# Minibinder mutants against an excisionase-family DNA binding domain protein

The target was an excisionase-family DNA binding domain protein from Desulfurispirillum indicum.

Target sequence: MQDKLLPSECHVASSDKGMPDQLIGVNQIAEMLSISKDFVRKLDRTGEMPKSLKLGRRRLWKESEIEEWIARKLESRK

Starting binder: MSPALRRIIDEAAELAIEETRRRPGMEEKSLIIIIGGYILRRLRAMGDAAVRRHMAPVMRRFKREFRRRKAAMQ

Here is the predicted structure of the unmutated complex.
């Protein structure tokens, strides 16, 4: 039922045949990475995270953009 | 948890320990995100549904295993 918390735009057809992109918040990012919400907020404040979207009072990110950002962290460990 | 996921967790923990030895001053939180990139790559190879389904629980198990191994280094 997690998909019922998001608007149906996750079903908007992308040009790719992949999974629909979803909007995720601070809590979901913290869970995804197993880090604190405060650390996620710090990364956002310092400009280290992708640009967020504001939907009312909620700060949201495209899941695909978060995944790409995480993938780039692996490459930056050099 | 499936054998494939356990293998990913063990490999991630090994990589994290190697990076800890290489860079002892790195914050754990930063290392967790970097190793998150490795886990993400491995889960993507299983399919996009695998990332959404498994990323959070695998990261939790990885963090626990990493901390256990790090404590054993001392």
């Amino acid at each position: 039922m997690q998909d019922k918390l998001l608007p149906s735009e996750c079903h908007v057809a992308s040009s790719d045949k992949g999974m629909p992109d979803q909007l995720i918040g601070v809590n979901q990012i913290a869970e995804m990475l197993s880090i604190s919400k405060d650390f996620v907020r710090k990364l956002d404040r310092t400009g280290e995270m992708p640009k967020s979207l504001k939907l009312g009072r909620r700060r949201l990110w495209k899941e695909s953009e978060i995944e790409e950002w995480i993938a780039r962290k692996l490459e930056s460990r050099k | 948890m499936s054998p494939a996921l356990r293998r990913i967790i063990d490999e991630a923990a090994e990589l994290a320990i190697e990076e800890t030895r290489r860079r002892p001053g790195m914050e754990e939180k930063s290392l967790i995100i970097i190793i998150g990139g490795y886990i993400l790559r491995r889960l993507r190879a299983m399919g996009d549904a695998a990332v959404r389904r498994h990323m959070a629980p695998v990261m939790r198990r990885f963090k626990r295993e990493f901390r256990r191994r790090k404590a054993a280094m001392q």

All structures and binding changes here were computed from predicted interfaces, and none was measured.

## The binder's loops and the contacts near target P20

R23K left predicted affinity essentially unaltered. The binder's loop arginine had only grazed target R77 and K78, and lysine still grazed R77. The swap kept the charge at a marginal position, and the starting binder remained the working design.

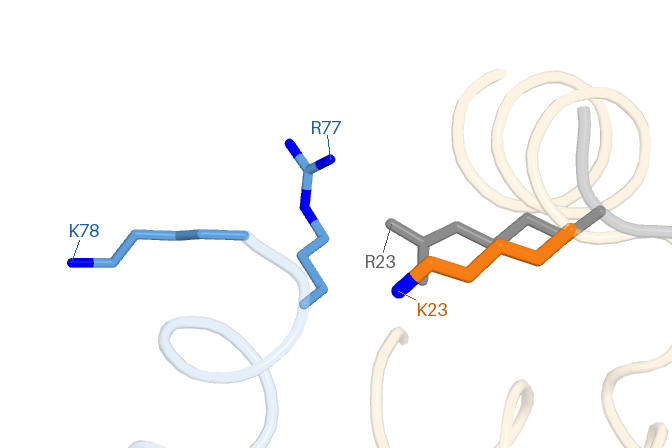
R23K near target R77 and K78, with the old side chain gray, the new one orange and target residues blue. Here and below, any dashes link polar atoms that lie close in one sampled model; the text goes by what most predictions agree on, which may be fewer bonds.

Between the working design and the R52D/R60Y mutant, the better predicted binder was the working design, by far. In binder helix 3, R52 had formed a salt bridge with target E63, hydrogen-bonded to the P20 backbone and rested against Q22, while R60 only brushed target S34. The mutant could not be placed reliably. Aspartate might repel target E63, but the mutations were not tested separately.

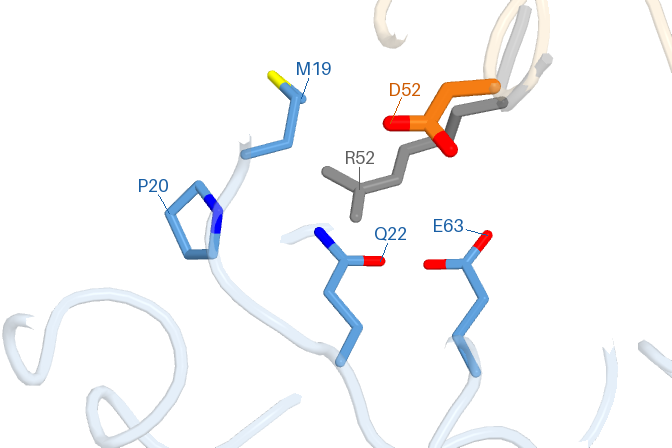
R52D laid onto the earlier design's pose, with target M19, P20, Q22 and E63.

With R44F and D48F, the binder was expected to grip far more loosely. R44 in binder helix 2 had paired with target E67, and D48 in the next loop had lain against target M19. No dependable complex emerged. Phenylalanine cannot form a salt bridge, though added bulk at either site could also have mattered.

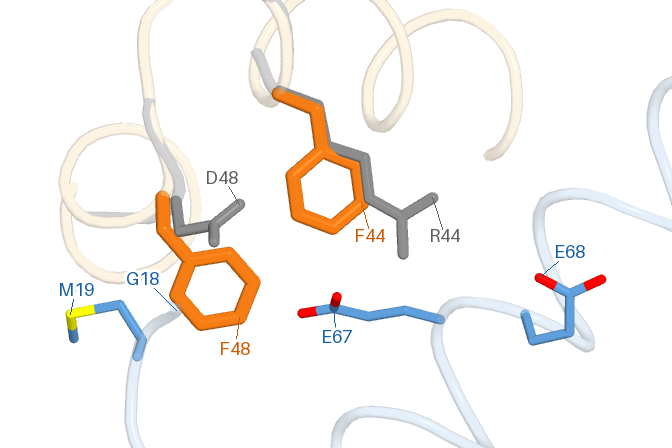
R44F and D48F laid onto the earlier design's pose, with target G18, M19, E67 and E68.

I32L with R52Y was computed to be strongly unfavorable for binding. Binder I32, in helix 2, had only skimmed target L33 and I35, and the mutant's placement was uncertain. Tyrosine lacks the charge with which binder R52 had engaged target E63, making it the likelier, though unproven, cause.

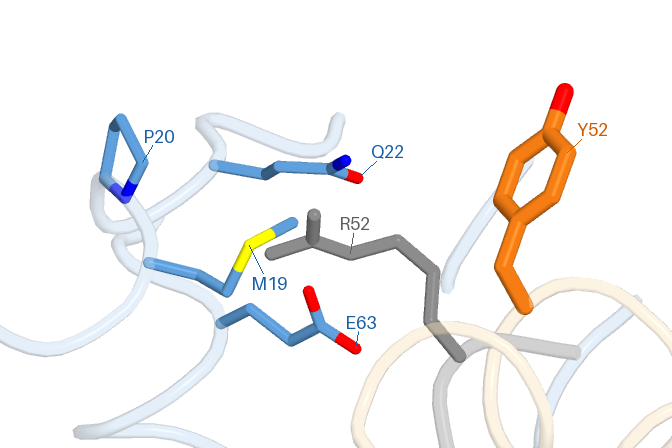
R52Y with target M19, P20, Q22 and E63.

The A49P mutant was classed as affinity-enhancing in the prediction and became the working design. The binder's loop alanine had just reached target M19, whereas proline made no stable contact, and binder I34 eased away from target K73 and L74. These contacts did not explain the gain. Proline may have stiffened the loop leading into helix 3.

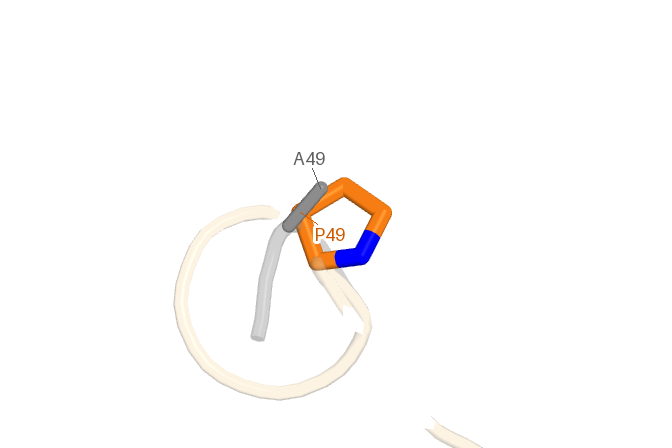
A49P, with no target residue close enough to be drawn.

## The faces of binder helices 2 and 3

Once L40R was made, the modelled interaction was severely undermined. The leucine in binder helix 2 had nestled against target E67 and I70, and arginine gave no credible pose. Despite the acidic neighbor, a long, charged side chain probably fitted poorly against I70.

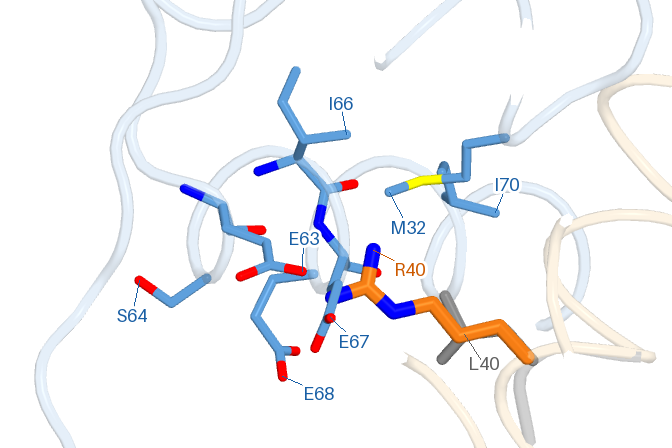
L40R laid onto the earlier design's pose, with target M32, E63, S64, I66, E67, E68 and I70.

Predicted affinity was compromised for S30Y with R41F, both in binder helix 2. Tyrosine leaned on target F39, which serine had hardly reached, and binder I33 picked up target W69. However, phenylalanine gave up the salt bridge from binder R41 to target E75, and binder E19 lost its bridge to target R77. The new packing apparently did not repay those losses.

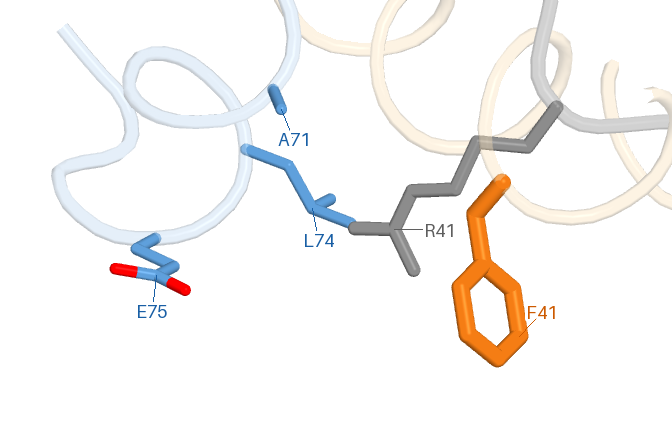
R41F with target A71, L74 and E75.

Neither M59T nor the working design was clearly the better predicted binder. The methionine in binder helix 3 had contacted target L33. Threonine kept that contact and added packing and a backbone hydrogen bond with target M32, while binder A56 met target E31. The additions brought no clear gain, and the mutation was not kept.

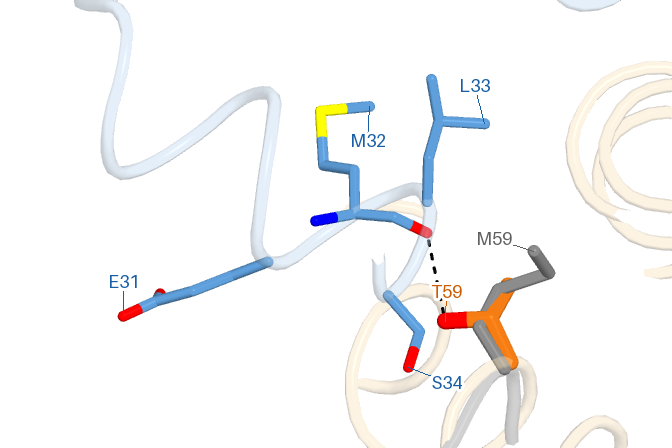
M59T with target E31, M32, L33 and S34.

Carrying E19K and K63T, the binder was predicted to hold the target much more loosely. In binder helix 1, charge reversal removed E19's salt bridge with target R77. In helix 3, K63 had hydrogen-bonded to the side chain and backbone of target S34, which threonine scarcely reached. Either loss could have been responsible, and a new contact between binder R52 and target M19 did not compensate.

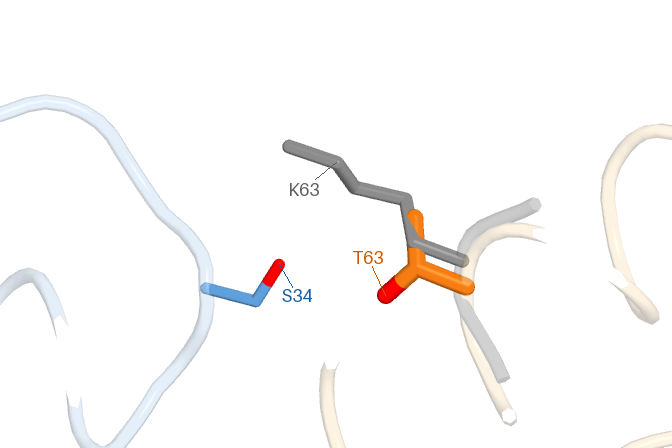
K63T with target S34.

The computed verdict on R41A with A56N was heavily unfavorable. Alanine could not preserve binder R41's salt bridge to target E75, and asparagine put a larger, polar group where binder A56 had lightly met target E31 and M32. With no trustworthy pose, their shares of the loss were unclear.

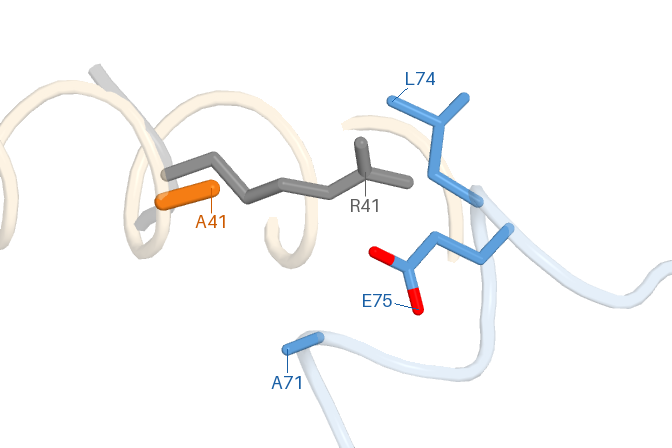
R41A laid onto the earlier design's pose, with target A71, L74 and E75.

The prediction classed M55A as sharply affinity-reducing. This methionine in binder helix 3 had lain against target M32, and the mutant had no reliable bound structure. Alanine was probably too short to supply that hydrophobic contact or to support the surrounding helices.

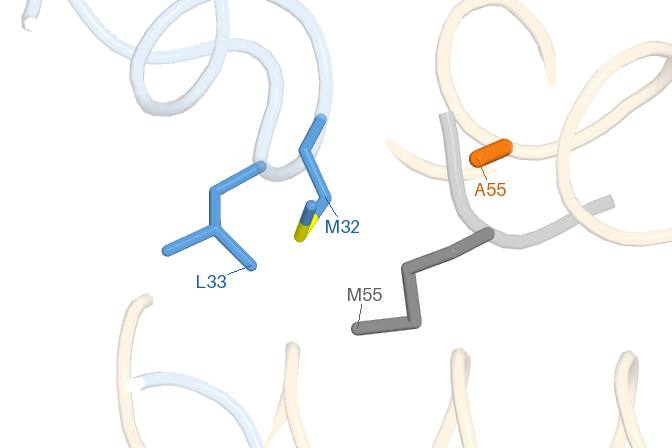
M55A with target M32 and L33.

With L40F in place, the predicted interaction was greatly weakened. The ring kept leucine's contacts with target E67 and I70 and also reached A71. However, binder R44 lost its salt bridges to target E67 and E68, and binder R52 lost its hydrogen bond to the target P20 backbone. As arginine had also fared badly here, the site seemed to have little room for anything larger than leucine.

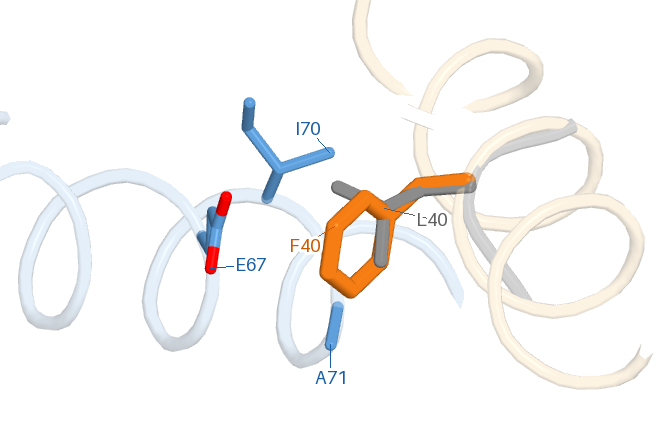
L40F with target E67, I70 and A71.

For R41D, modelled affinity was reduced. The binder's salt bridge with target E75 disappeared, and the short aspartate only brushed target A71 and L74. This single mutation suggested that arginine's reach and positive charge were useful here, in line with the earlier paired replacements.

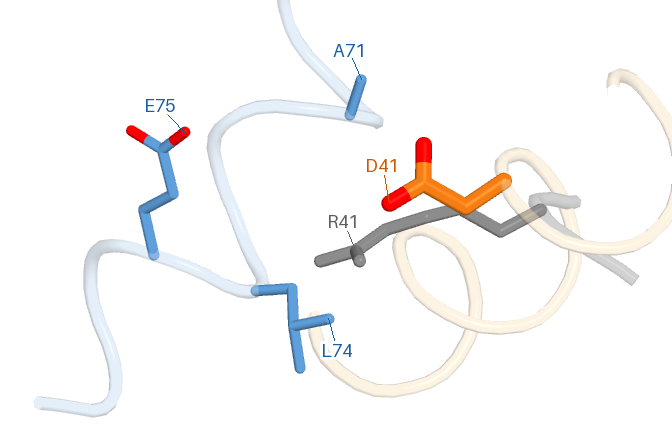
R41D with target A71, L74 and E75.

## Around target R77, S34 and F39

Against the R22M/E27V mutant, the working design was the better predicted binder. Methionine removed binder R22's positive charge from beside target R77, but binder R23 then sat near R77 instead, so the repulsion may simply have moved. Valine also lost the faint contact between the binder's loop residue E27 and target F39.

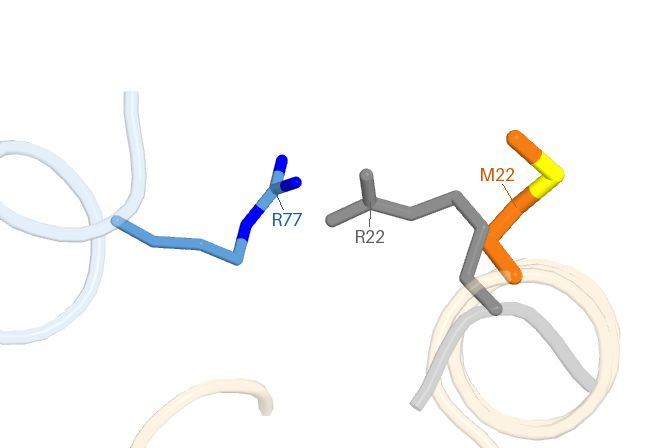
R22M with target R77.

M55F with K63E was expected to loosen the binder's grip drastically. Binder M55 had contacted target M32, binder K63 had bonded to target S34, and the mutant could not be positioned with confidence. A rigid ring may not have fitted methionine's space, and glutamate cannot donate a hydrogen bond to a backbone carbonyl, but neither effect was isolated.

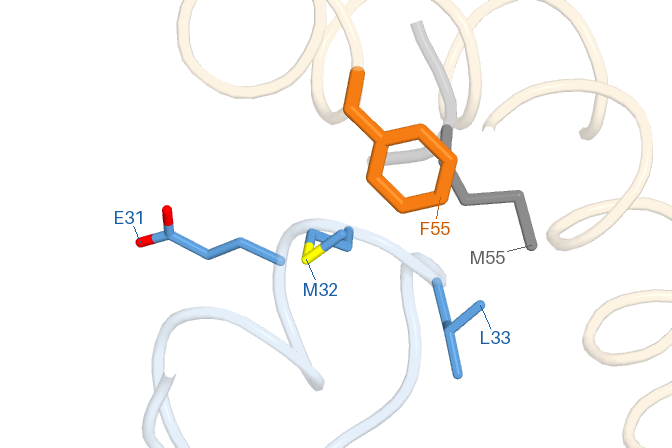
M55F with target E31, M32 and L33.

I34L with R41Q was judged unfavorable for predicted binding. In binder helix 2, isoleucine had only skirted target K73 and L74, whereas leucine settled against L74 and R77. Glutamine, however, gave up the salt bridge to target E75 and merely grazed A71 and L74, plausibly repeating the cost seen with R41D.

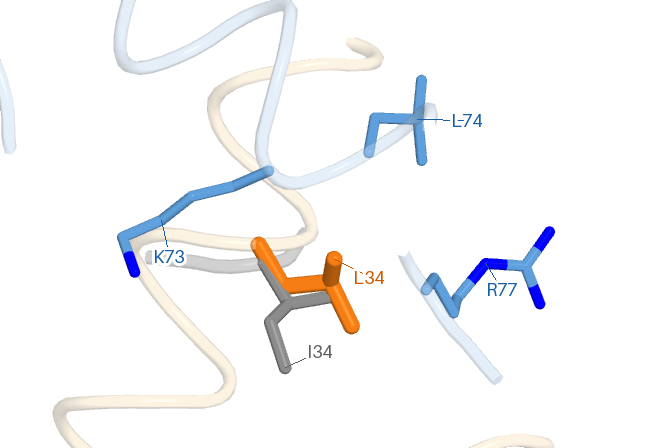
I34L with target K73, L74 and R77.

The K29D/I34N mutant was classed as enhancing predicted affinity and became the working design. In binder helix 2, K29 had rested on target F39. Aspartate kept that contact, added I35 and hydrogen-bonded to the side chain and backbone of target S36, while binder N34 moved against target L74. Elsewhere, binder E27 engaged target F39 and K42, and binder L15 met target R77. Binder Y38, R44 and R52 lost contact with target L74, E67 and Q22, respectively. The bonds to S36 offered a plausible explanation, but neither mutation was tested alone.

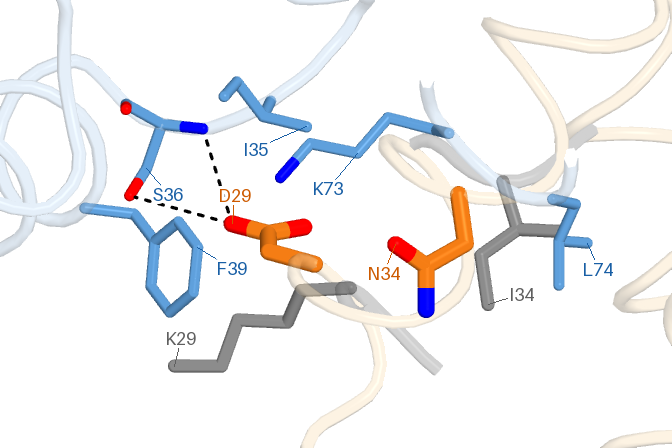
K29D and I34N with target I35, S36, F39, K73 and L74.

After D29Q and K63S, the modelled interaction stayed about as strong, and the pair was not kept. Glutamine reproduced aspartate's contacts with target I35, S36 and F39, suggesting that a negative charge was unnecessary. Serine bonded to the side chain of target S34 but no longer to its backbone. Binder L40 gained target A71, while binder L15 left target R77.

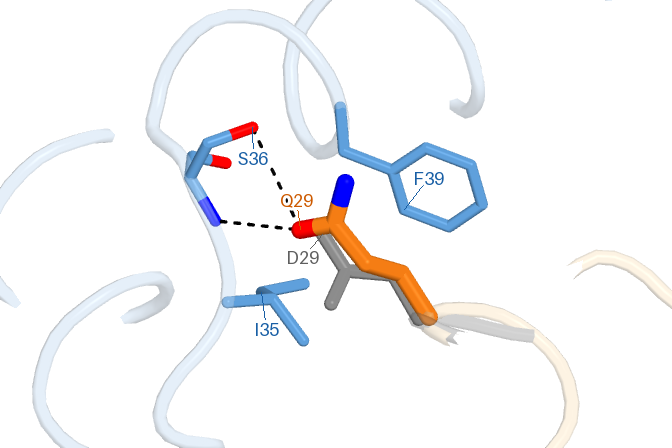
D29Q with target I35, S36 and F39.

Predicted affinity was about unchanged for K63R, which was not carried forward. Arginine kept the hydrogen bond to the backbone of target S34 and traded lysine's side-chain bond for packing. As with serine, retaining some hydrogen bonding to S34 appeared sufficient.

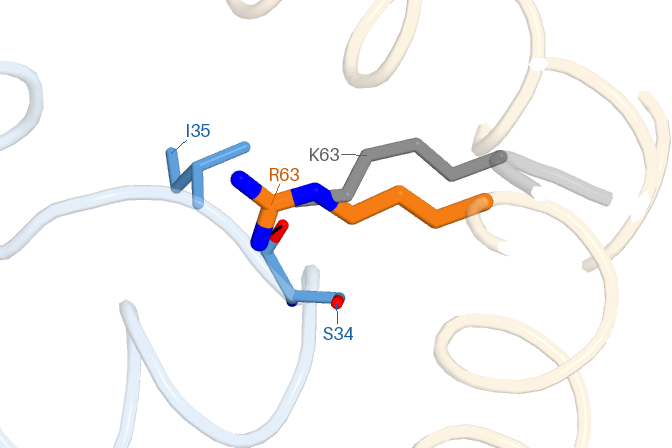
K63R with target S34 and I35.

## The whole interface

The best design carried K29D, I34N and A49P. It had a confidently modelled interface and was predicted to bind far better than the starting binder.

Final binder: MSPALRRIIDEAAELAIEETRRRPGMEEDSLIINIGGYILRRLRAMGDPAVRRHMAPVMRRFKREFRRRKAAMQ

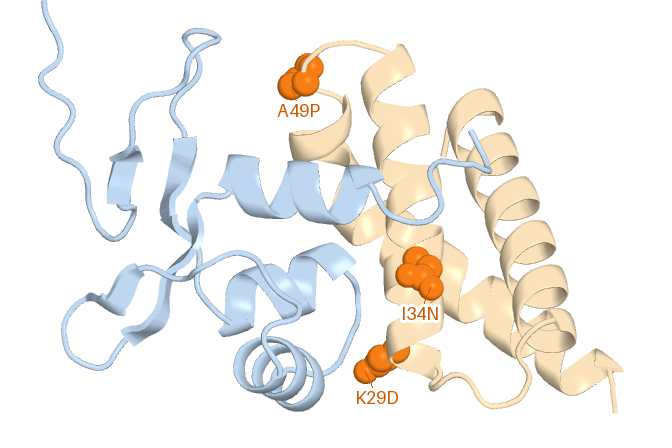
The final complex, with the target pale blue, the binder pale orange and side chains that differ from the start as orange spheres.

The predictions favored closely fitted hydrophobic side chains on the binder: leucine at 40 against target E67 and I70, and methionine at 55, although its contact with target M32 was not prominent in the final model. Binder I33, never mutated, lay against target I35, F39 and K73. Position 59 accepted methionine or threonine beside target L33.

Around these, the predictions favored hydrogen-bonding side chains: aspartate or glutamine at binder 29 for target S36, with asparagine at 34, and lysine, arginine or serine at 63 for target S34. Proline was preferred to alanine at loop position 49. They also favored keeping binder R41, which in the final model bonded to the backbone of target A71, K73 and L74. Binder R44 paired with target E68, R52 with E63, E19 with R77 and E27 with K42, though support for these came only from paired mutations and modelled contacts.

The changes to avoid, by these predictions, were enlarging binder L40, trimming M55 to alanine, replacing R41, and adding packing at the expense of salt bridges.